Point mutations in a minibinder against a Methanocrinis GyrI-like protein

The target is a GyrI-like domain-containing protein from Methanocrinis.

Target sequence: MSQYEIKIKNVPALRVASLWGKGLPFAVTVPEAYEELAAWMAKKSIPLPSGSPMGLALYYDDPASVPPEEVRFKVAMPVAAETPE

Starting binder sequence: GFQIKTLKLNKVFDLRFKGLDKNGNPDPAKANLPPPHLFIAFGKDDDEYVSAAAPDGDDDDDDFSEAALLRRADKFVKGNPDAFRAQYLLLQ

Co-folded model of the target and the binder:
Amino acid sequence: MSQYEIKIKNVPALRVASLWGKGLPFAVTVPEAYEELAAWMAKKSIPLPSGSPMGLALYYDDPASVPPEEVRFKVAMPVAAETPE
Amino acid sequence: GFQIKTLKLNKVFDLRFKGLDKNGNPDPAKANLPPPHLFIAFGKDDDEYVSAAAPDGDDDDDDFSEAALLRRADKFVKGNPDAFRAQYLLLQ
Repeated sequence: MSQYEIKIKNVPALRVASLWGKGLPFAVTVPEAYEELAAWMAKKSIPLPSGSPMGLALYYDDPASVPPEEVRFKVAMPVAAETPE
Repeated sequence: GFQIKTLKLNKVFDLRFKGLDKNGNPDPAKANLPPPHLFIAFGKDDDEYVSAAAPDGDDDDDDFSEAALLRRADKFVKGNPDAFRAQYLLLQ
């Protein structure tokens, strides 16, 4: 029936590369932000995750409660713990 | 812009779709593969600390039972279904 499941997981502190994104529809803006982040990581020679990839998205606004062009989110990908700023 | 930082999320929502083809339909060839993890959290004002245990809106005397938190996350995912399938397919 359901094509997905959601569980709550405890996670340790994560070193990430992140990028702010904005706006609806999320089907467009979130993948674009991930692609831009990945391109930047490649330019900086920061390895992208491999194997079973993990993405992280942080949603700061309820899409029903703010103007669609102002909806805030952040995309993030894990990087090595020693990756400098 | 771009940042490298350490996030202390503590808890996240781990969203996992069953294996999907390019059209978002179940793919029998992926039935035995572990699905990728799409971790979701809801942010606070600060970009330093985001947790599944800290929902948006009311921060007074909230009921933060695991079932209540999962219902909120499920409602958010169901309200944006094509977005999360698109993100899942991008990560495959």

All structures and binding effects described here are computed predictions rather than measurements.

Trial 1 introduces F13L, and predicted affinity increases. In the binder's second strand, Phe13 packs against target Ile6 and Ile8, whereas the smaller Leu13 reaches only Ile6. Elsewhere, binder Ala41 and Tyr49 gain contact with target Leu58, and binder Asp46 forms a salt bridge with target Lys74. Leucine may let the binder settle more favorably while keeping the site hydrophobic. This variant becomes the parent sequence.

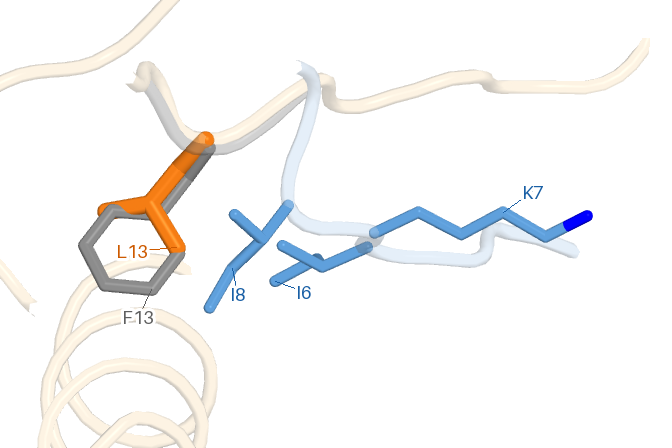
F13L beside target Ile6, Lys7 and Ile8, with the old side chain gray, the new one orange and target residues blue. Throughout, dashed lines are the polar contacts of just the one model drawn; the text follows the consensus of the predictions, so the two can differ.

Trial 2 combines D46L and V77S, and predicted affinity falls. The binder's loop residue Asp46 contacts target Trp20, hydrogen-bonds to the Tyr60 backbone and pairs with Lys74; Leu46 instead lies against target Leu58 and Tyr60. In the binder's first helix, Ser77 keeps little of valine's contact with target Tyr4. Either the lost charge pair or the lost packing could be responsible, and neither mutation is kept.

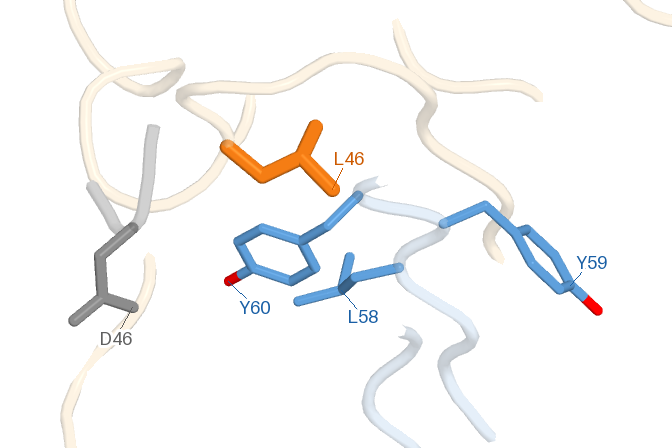
D46L near target Leu58, Tyr59 and Tyr60, with the old binder superposed on the new pose.

In trial 3, L15S makes predicted affinity fall sharply. Leu15, in the binder's second strand, covers target Tyr4 and Ile6, but serine only grazes Glu5 and Ile6. A small polar side chain probably leaves this hydrophobic patch poorly covered. The parent sequence stands.

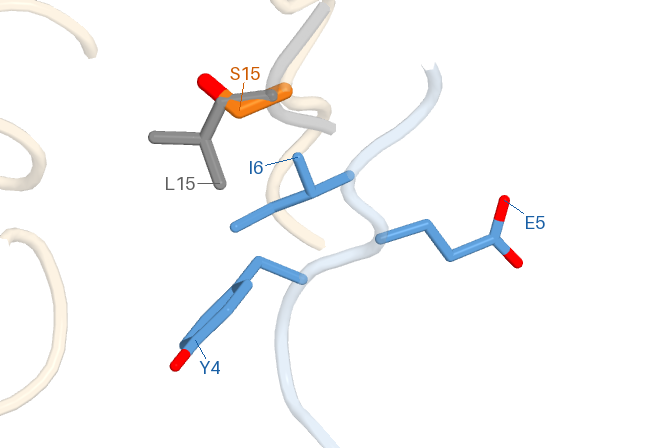
L15S beside target Tyr4, Glu5 and Ile6.

Trial 4 pairs N10D with L90V, and predicted affinity decreases. Binder Asn10, in the loop between the first two strands, makes a backbone hydrogen bond with target Val11 that Asp10 lacks. In the binder's second helix, the shorter Val90 still meets target Pro31 and Tyr34 but no longer reaches Glu35. The two effects cannot be separated, and both mutations are dropped.

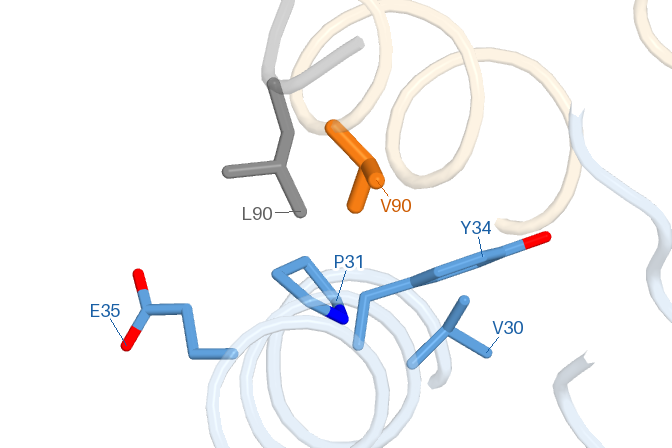
L90V beside target Val30, Pro31, Tyr34 and Glu35.

With N10R and F17Q in trial 5, predicted affinity decreases. Binder Arg10 also loses the backbone bond to target Val11. In the binder's second strand, Phe17 rests on target Ser2 and Tyr4, while Gln17 retains only Tyr4. An altered loop or the missing aromatic surface could explain the result, and the parent sequence is retained.

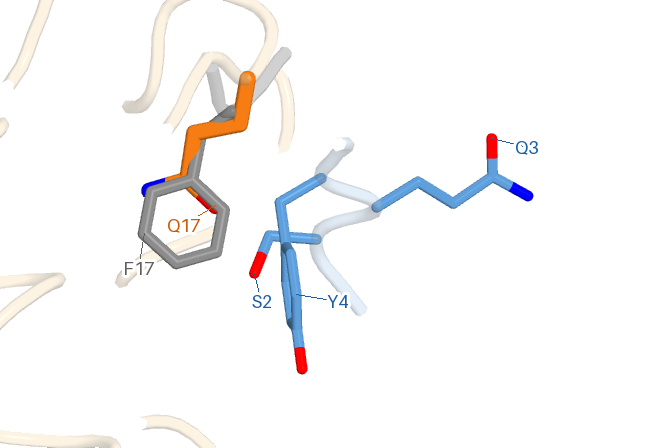
F17Q beside target Ser2, Gln3 and Tyr4.

Trial 6 introduces L15I and K78R, and predicted affinity rises substantially. Binder Ile15 keeps leucine's contact with target Ile6 but gives up Tyr4. In the binder's first helix, Arg78 hydrogen-bonds to that tyrosine, against which lysine only packed. Binder Asp14 also gains a salt bridge with target Lys9. Isoleucine's branched side chain suits strands, and arginine offers more hydrogen-bonding options, but the gain belongs to the pair. Both mutations enter the parent sequence.

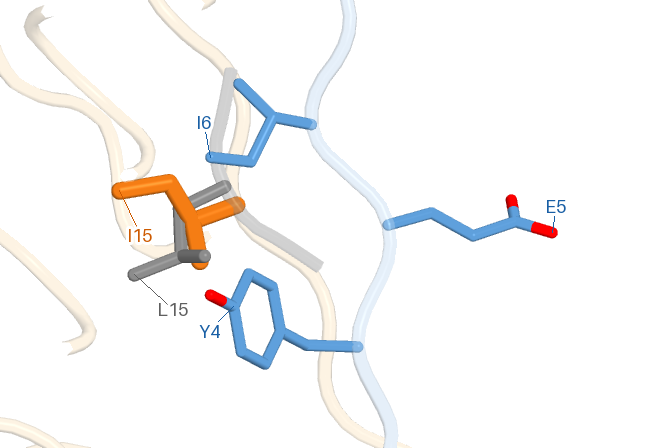
L15I beside target Tyr4, Glu5 and Ile6.

G57A, in trial 7, leaves predicted affinity essentially unchanged. Neither glycine nor alanine at this binder loop position makes a persistent contact with the target, so the added methyl group appears to matter little. The parent sequence keeps glycine.

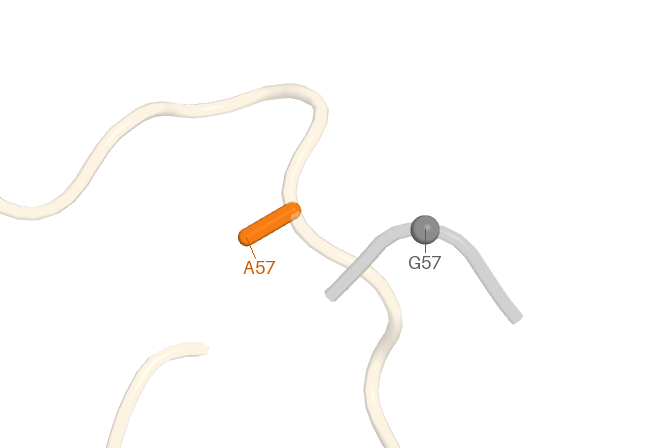
G57A with the old binder superposed on the new pose and no target residue near enough to be drawn.

Trial 8 tests D14Q, and predicted affinity stays about level. In the binder's second strand, Gln14 preserves the backbone hydrogen bond with target Lys7 and the packing against Lys9, but cannot form aspartate's salt bridge to Lys9. That charge pair therefore seems dispensable. Asp14 stays in the parent sequence.

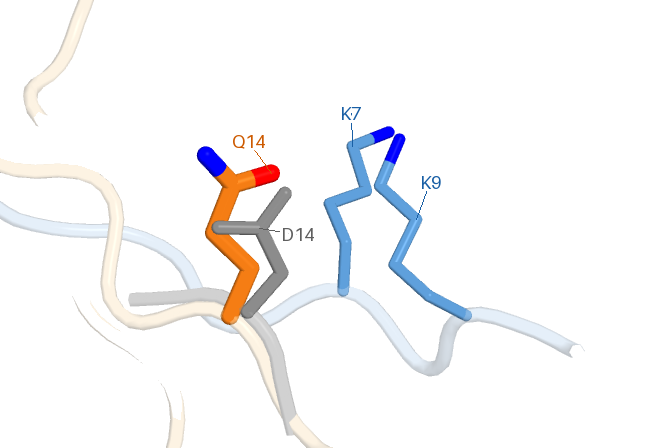
D14Q beside target Lys7 and Lys9.

In trial 9, D14E brings a large decrease in predicted affinity. Binder Glu14 keeps all of aspartate's contacts with target Lys7 and Lys9, including the salt bridge, so these do not explain the result. Nor does length alone, since the similarly sized glutamine is tolerated. Binder Ile15 loses contact with target Ile6 and binder Phe76 with target Phe26, which may reflect a wider shift. The mutation is discarded.

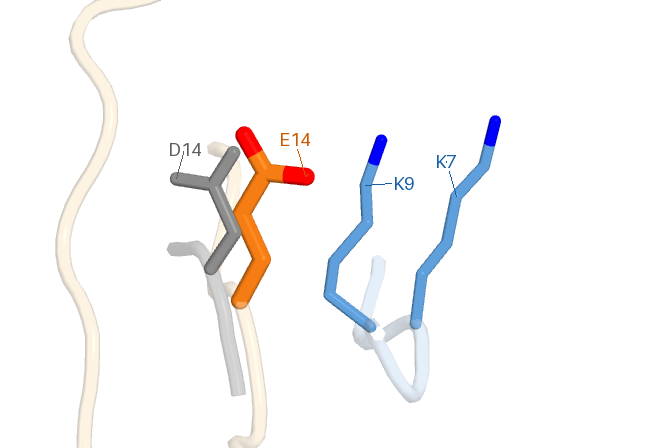
D14E beside target Lys7 and Lys9.

Trial 10 combines N10W and R78I, and predicted affinity falls steeply. Binder Trp10 lacks the backbone bond to target Val11 and makes little contact despite its bulk. Binder Ile78 cannot hydrogen-bond through its side chain and hardly reaches target Tyr4. Both losses may contribute, and neither mutation is carried forward.

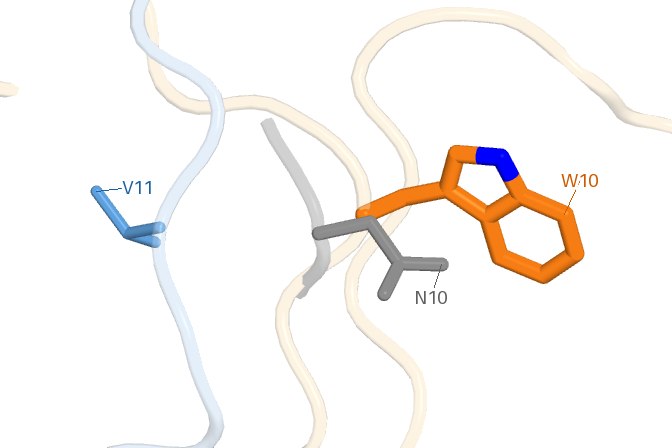
N10W beside target Val11.

With Q3S in trial 11, predicted affinity decreases. In the binder's first strand, Ser3 keeps glutamine's backbone hydrogen bond with target Ser18. The differences lie elsewhere, including loss of the salt bridge between binder Asp46 and target Lys74, so the effect may be indirect. The parent sequence keeps Gln3.

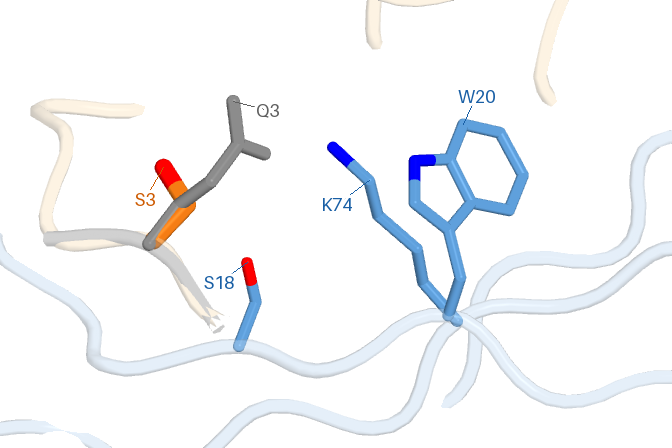
Q3S near target Ser18, Trp20 and Lys74.

Trial 12 introduces H37S and D46I, and predicted affinity decreases markedly. His37, in the binder's third strand, forms backbone hydrogen bonds with target Pro53 and Gly55 and packs against Met54; Ser37 only brushes these residues. Binder Ile46 exchanges contact with target Trp20 and the Lys74 salt bridge for packing on Leu58. The binder appears to loosen at both sites, and the pair is set aside.

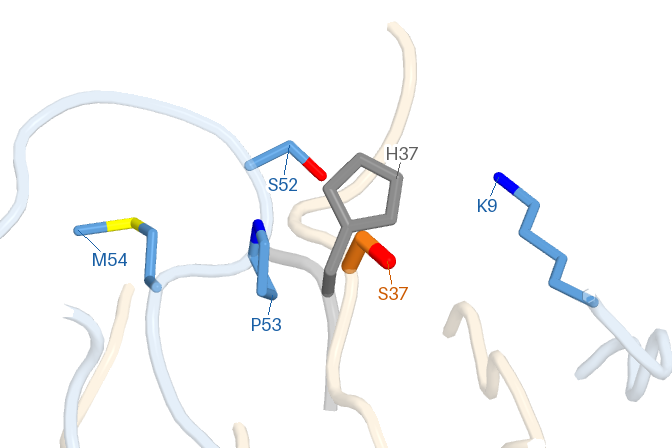
H37S near target Lys9, Ser52, Pro53 and Met54.

Q3E and G57A come together in trial 13, and predicted affinity falls. Binder Glu3 keeps the backbone bond with target Ser18 and adds a salt bridge to Lys74, while binder Ala57 again has no lasting target contact. Binder Pro36 and His37, however, lose their hold on target Pro53 and Met54. Since G57A alone is neutral, Q3E is the likelier cause despite its new charge pair. The parent sequence is unchanged.

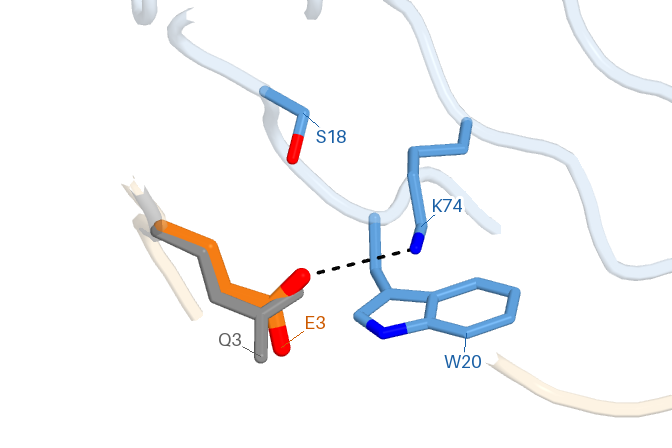
Q3E near target Ser18, Trp20 and Lys74.

Trial 14 tests K5Q, and predicted affinity decreases. Lys5, in the binder's first strand, sits near the like charge of target Lys74. Gln5 removes that apparent repulsion, hydrogen-bonds to target Ser18 and Lys74, and keeps the backbone bond with Val16. Yet binder His37 loses its backbone bonds to target Pro53 and Gly55, which may outweigh the local gains. Lys5 is retained.

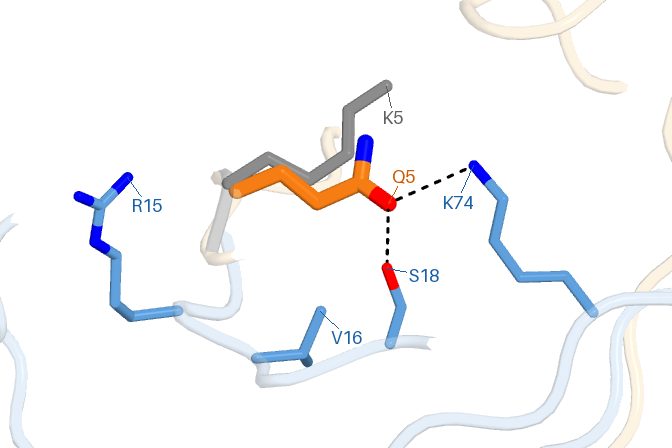
K5Q near target Arg15, Val16, Ser18 and Lys74.

In trial 15, D46I is introduced alone, and predicted affinity falls. Binder Ile46 packs against target Leu58 and Tyr60 in place of aspartate's contacts with Trp20 and Lys74. As with leucine, hydrophobic packing seems a poor substitute for the salt bridge. The decrease is smaller than in trial 12, suggesting that H37S carries its own cost there. The parent sequence keeps Asp46.

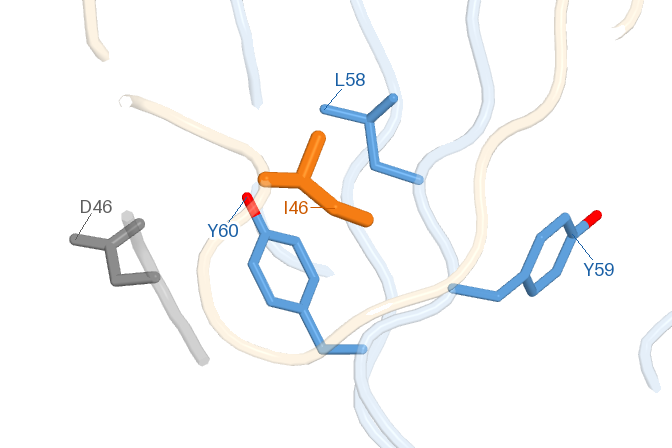
D46I near target Leu58, Tyr59 and Tyr60, with the old binder superposed on the new pose.

I15H, in trial 16, causes a steep fall in predicted affinity. Binder His15 touches both target Tyr4 and Ile6, where isoleucine touches only Ile6. Together with the serine result, this suggests that the patch needs a nonpolar side chain and that contact alone is insufficient. Ile15 stays.

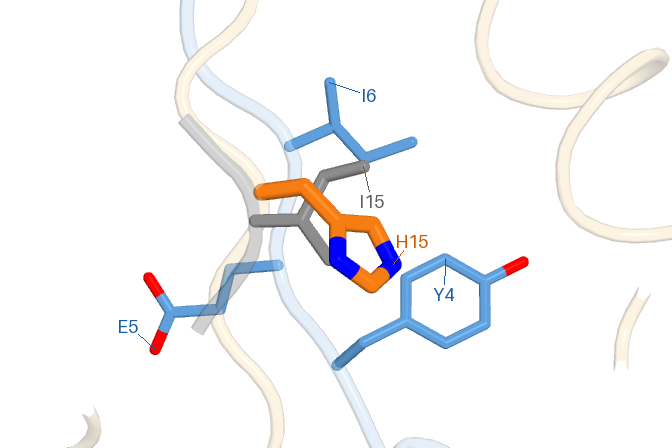
I15H beside target Tyr4, Glu5 and Ile6.

Trial 17 introduces R78N, and predicted affinity decreases. Binder Asn78 still hydrogen-bonds to target Tyr4, so that bond alone does not account for arginine's advantage. Arginine's reach or charge may matter, as may the contacts lost between binder Phe39 and target Gly55 and between binder Leu91 and target Tyr34. Arg78 is retained.

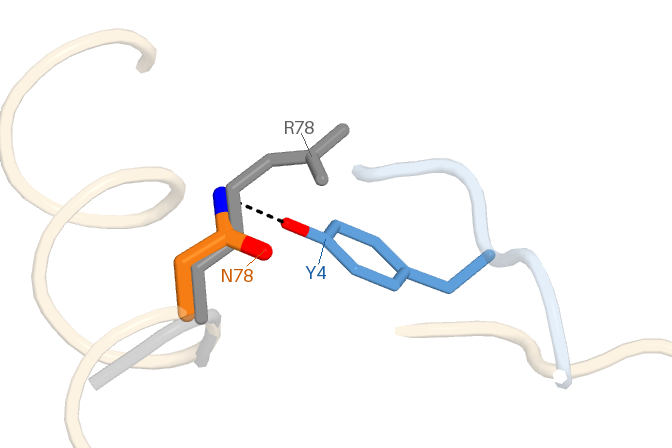
R78N beside target Tyr4.

The best design overall is the parent sequence from trial 6, carrying F13L, L15I and K78R. Its predicted affinity is far higher than that of the starting binder, and its interface is modelled with confidence.

Final binder sequence: GFQIKTLKLNKVLDIRFKGLDKNGNPDPAKANLPPPHLFIAFGKDDDEYVSAAAPDGDDDDDDFSEAALLRRADKFVRGNPDAFRAQYLLLQ

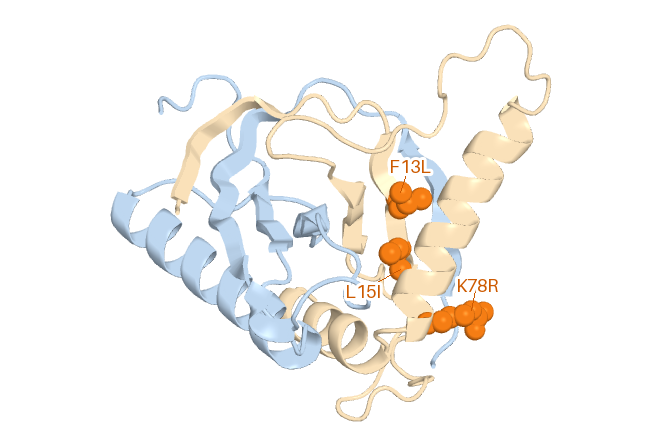
The final complex, with the target pale blue, the binder pale orange and the side chains that differ from the start as orange spheres.

Against this target, the predictions favor a binder whose three strands pair with the target backbone at Leu14 to Ser18, Gln3 to Val11 and Pro53 to Tyr59. Hydrophobic side chains flank this pairing: binder Phe2 and Ile4 meet target Trp40, Phe39 meets Met54 and Leu56, Leu70 meets Ile6 and Ile8, and Leu90 meets Pro31 and Tyr34. Most of these are supported by modelled contacts rather than by mutation.

At binder positions 13 and 15, the predictions favor aliphatic side chains against target Ile6, with leucine and isoleucine respectively in the best design. They also favor Arg78 beside target Tyr4, Asp46 facing target Lys74, and retention of Gln3, Lys5 and probably His37. Binder position 14 accepts aspartate or glutamine, and position 57 glycine or alanine. They disfavor serine or histidine at 15, glutamate at 14 and leucine or isoleucine at 46. Every replacement of binder Asn10 accompanies a fall in predicted affinity, though always alongside another mutation. Extra polar contacts to target Lys74 from binder positions 3 or 5 bring no predicted benefit and coincide with weaker pairing along the binder's third strand.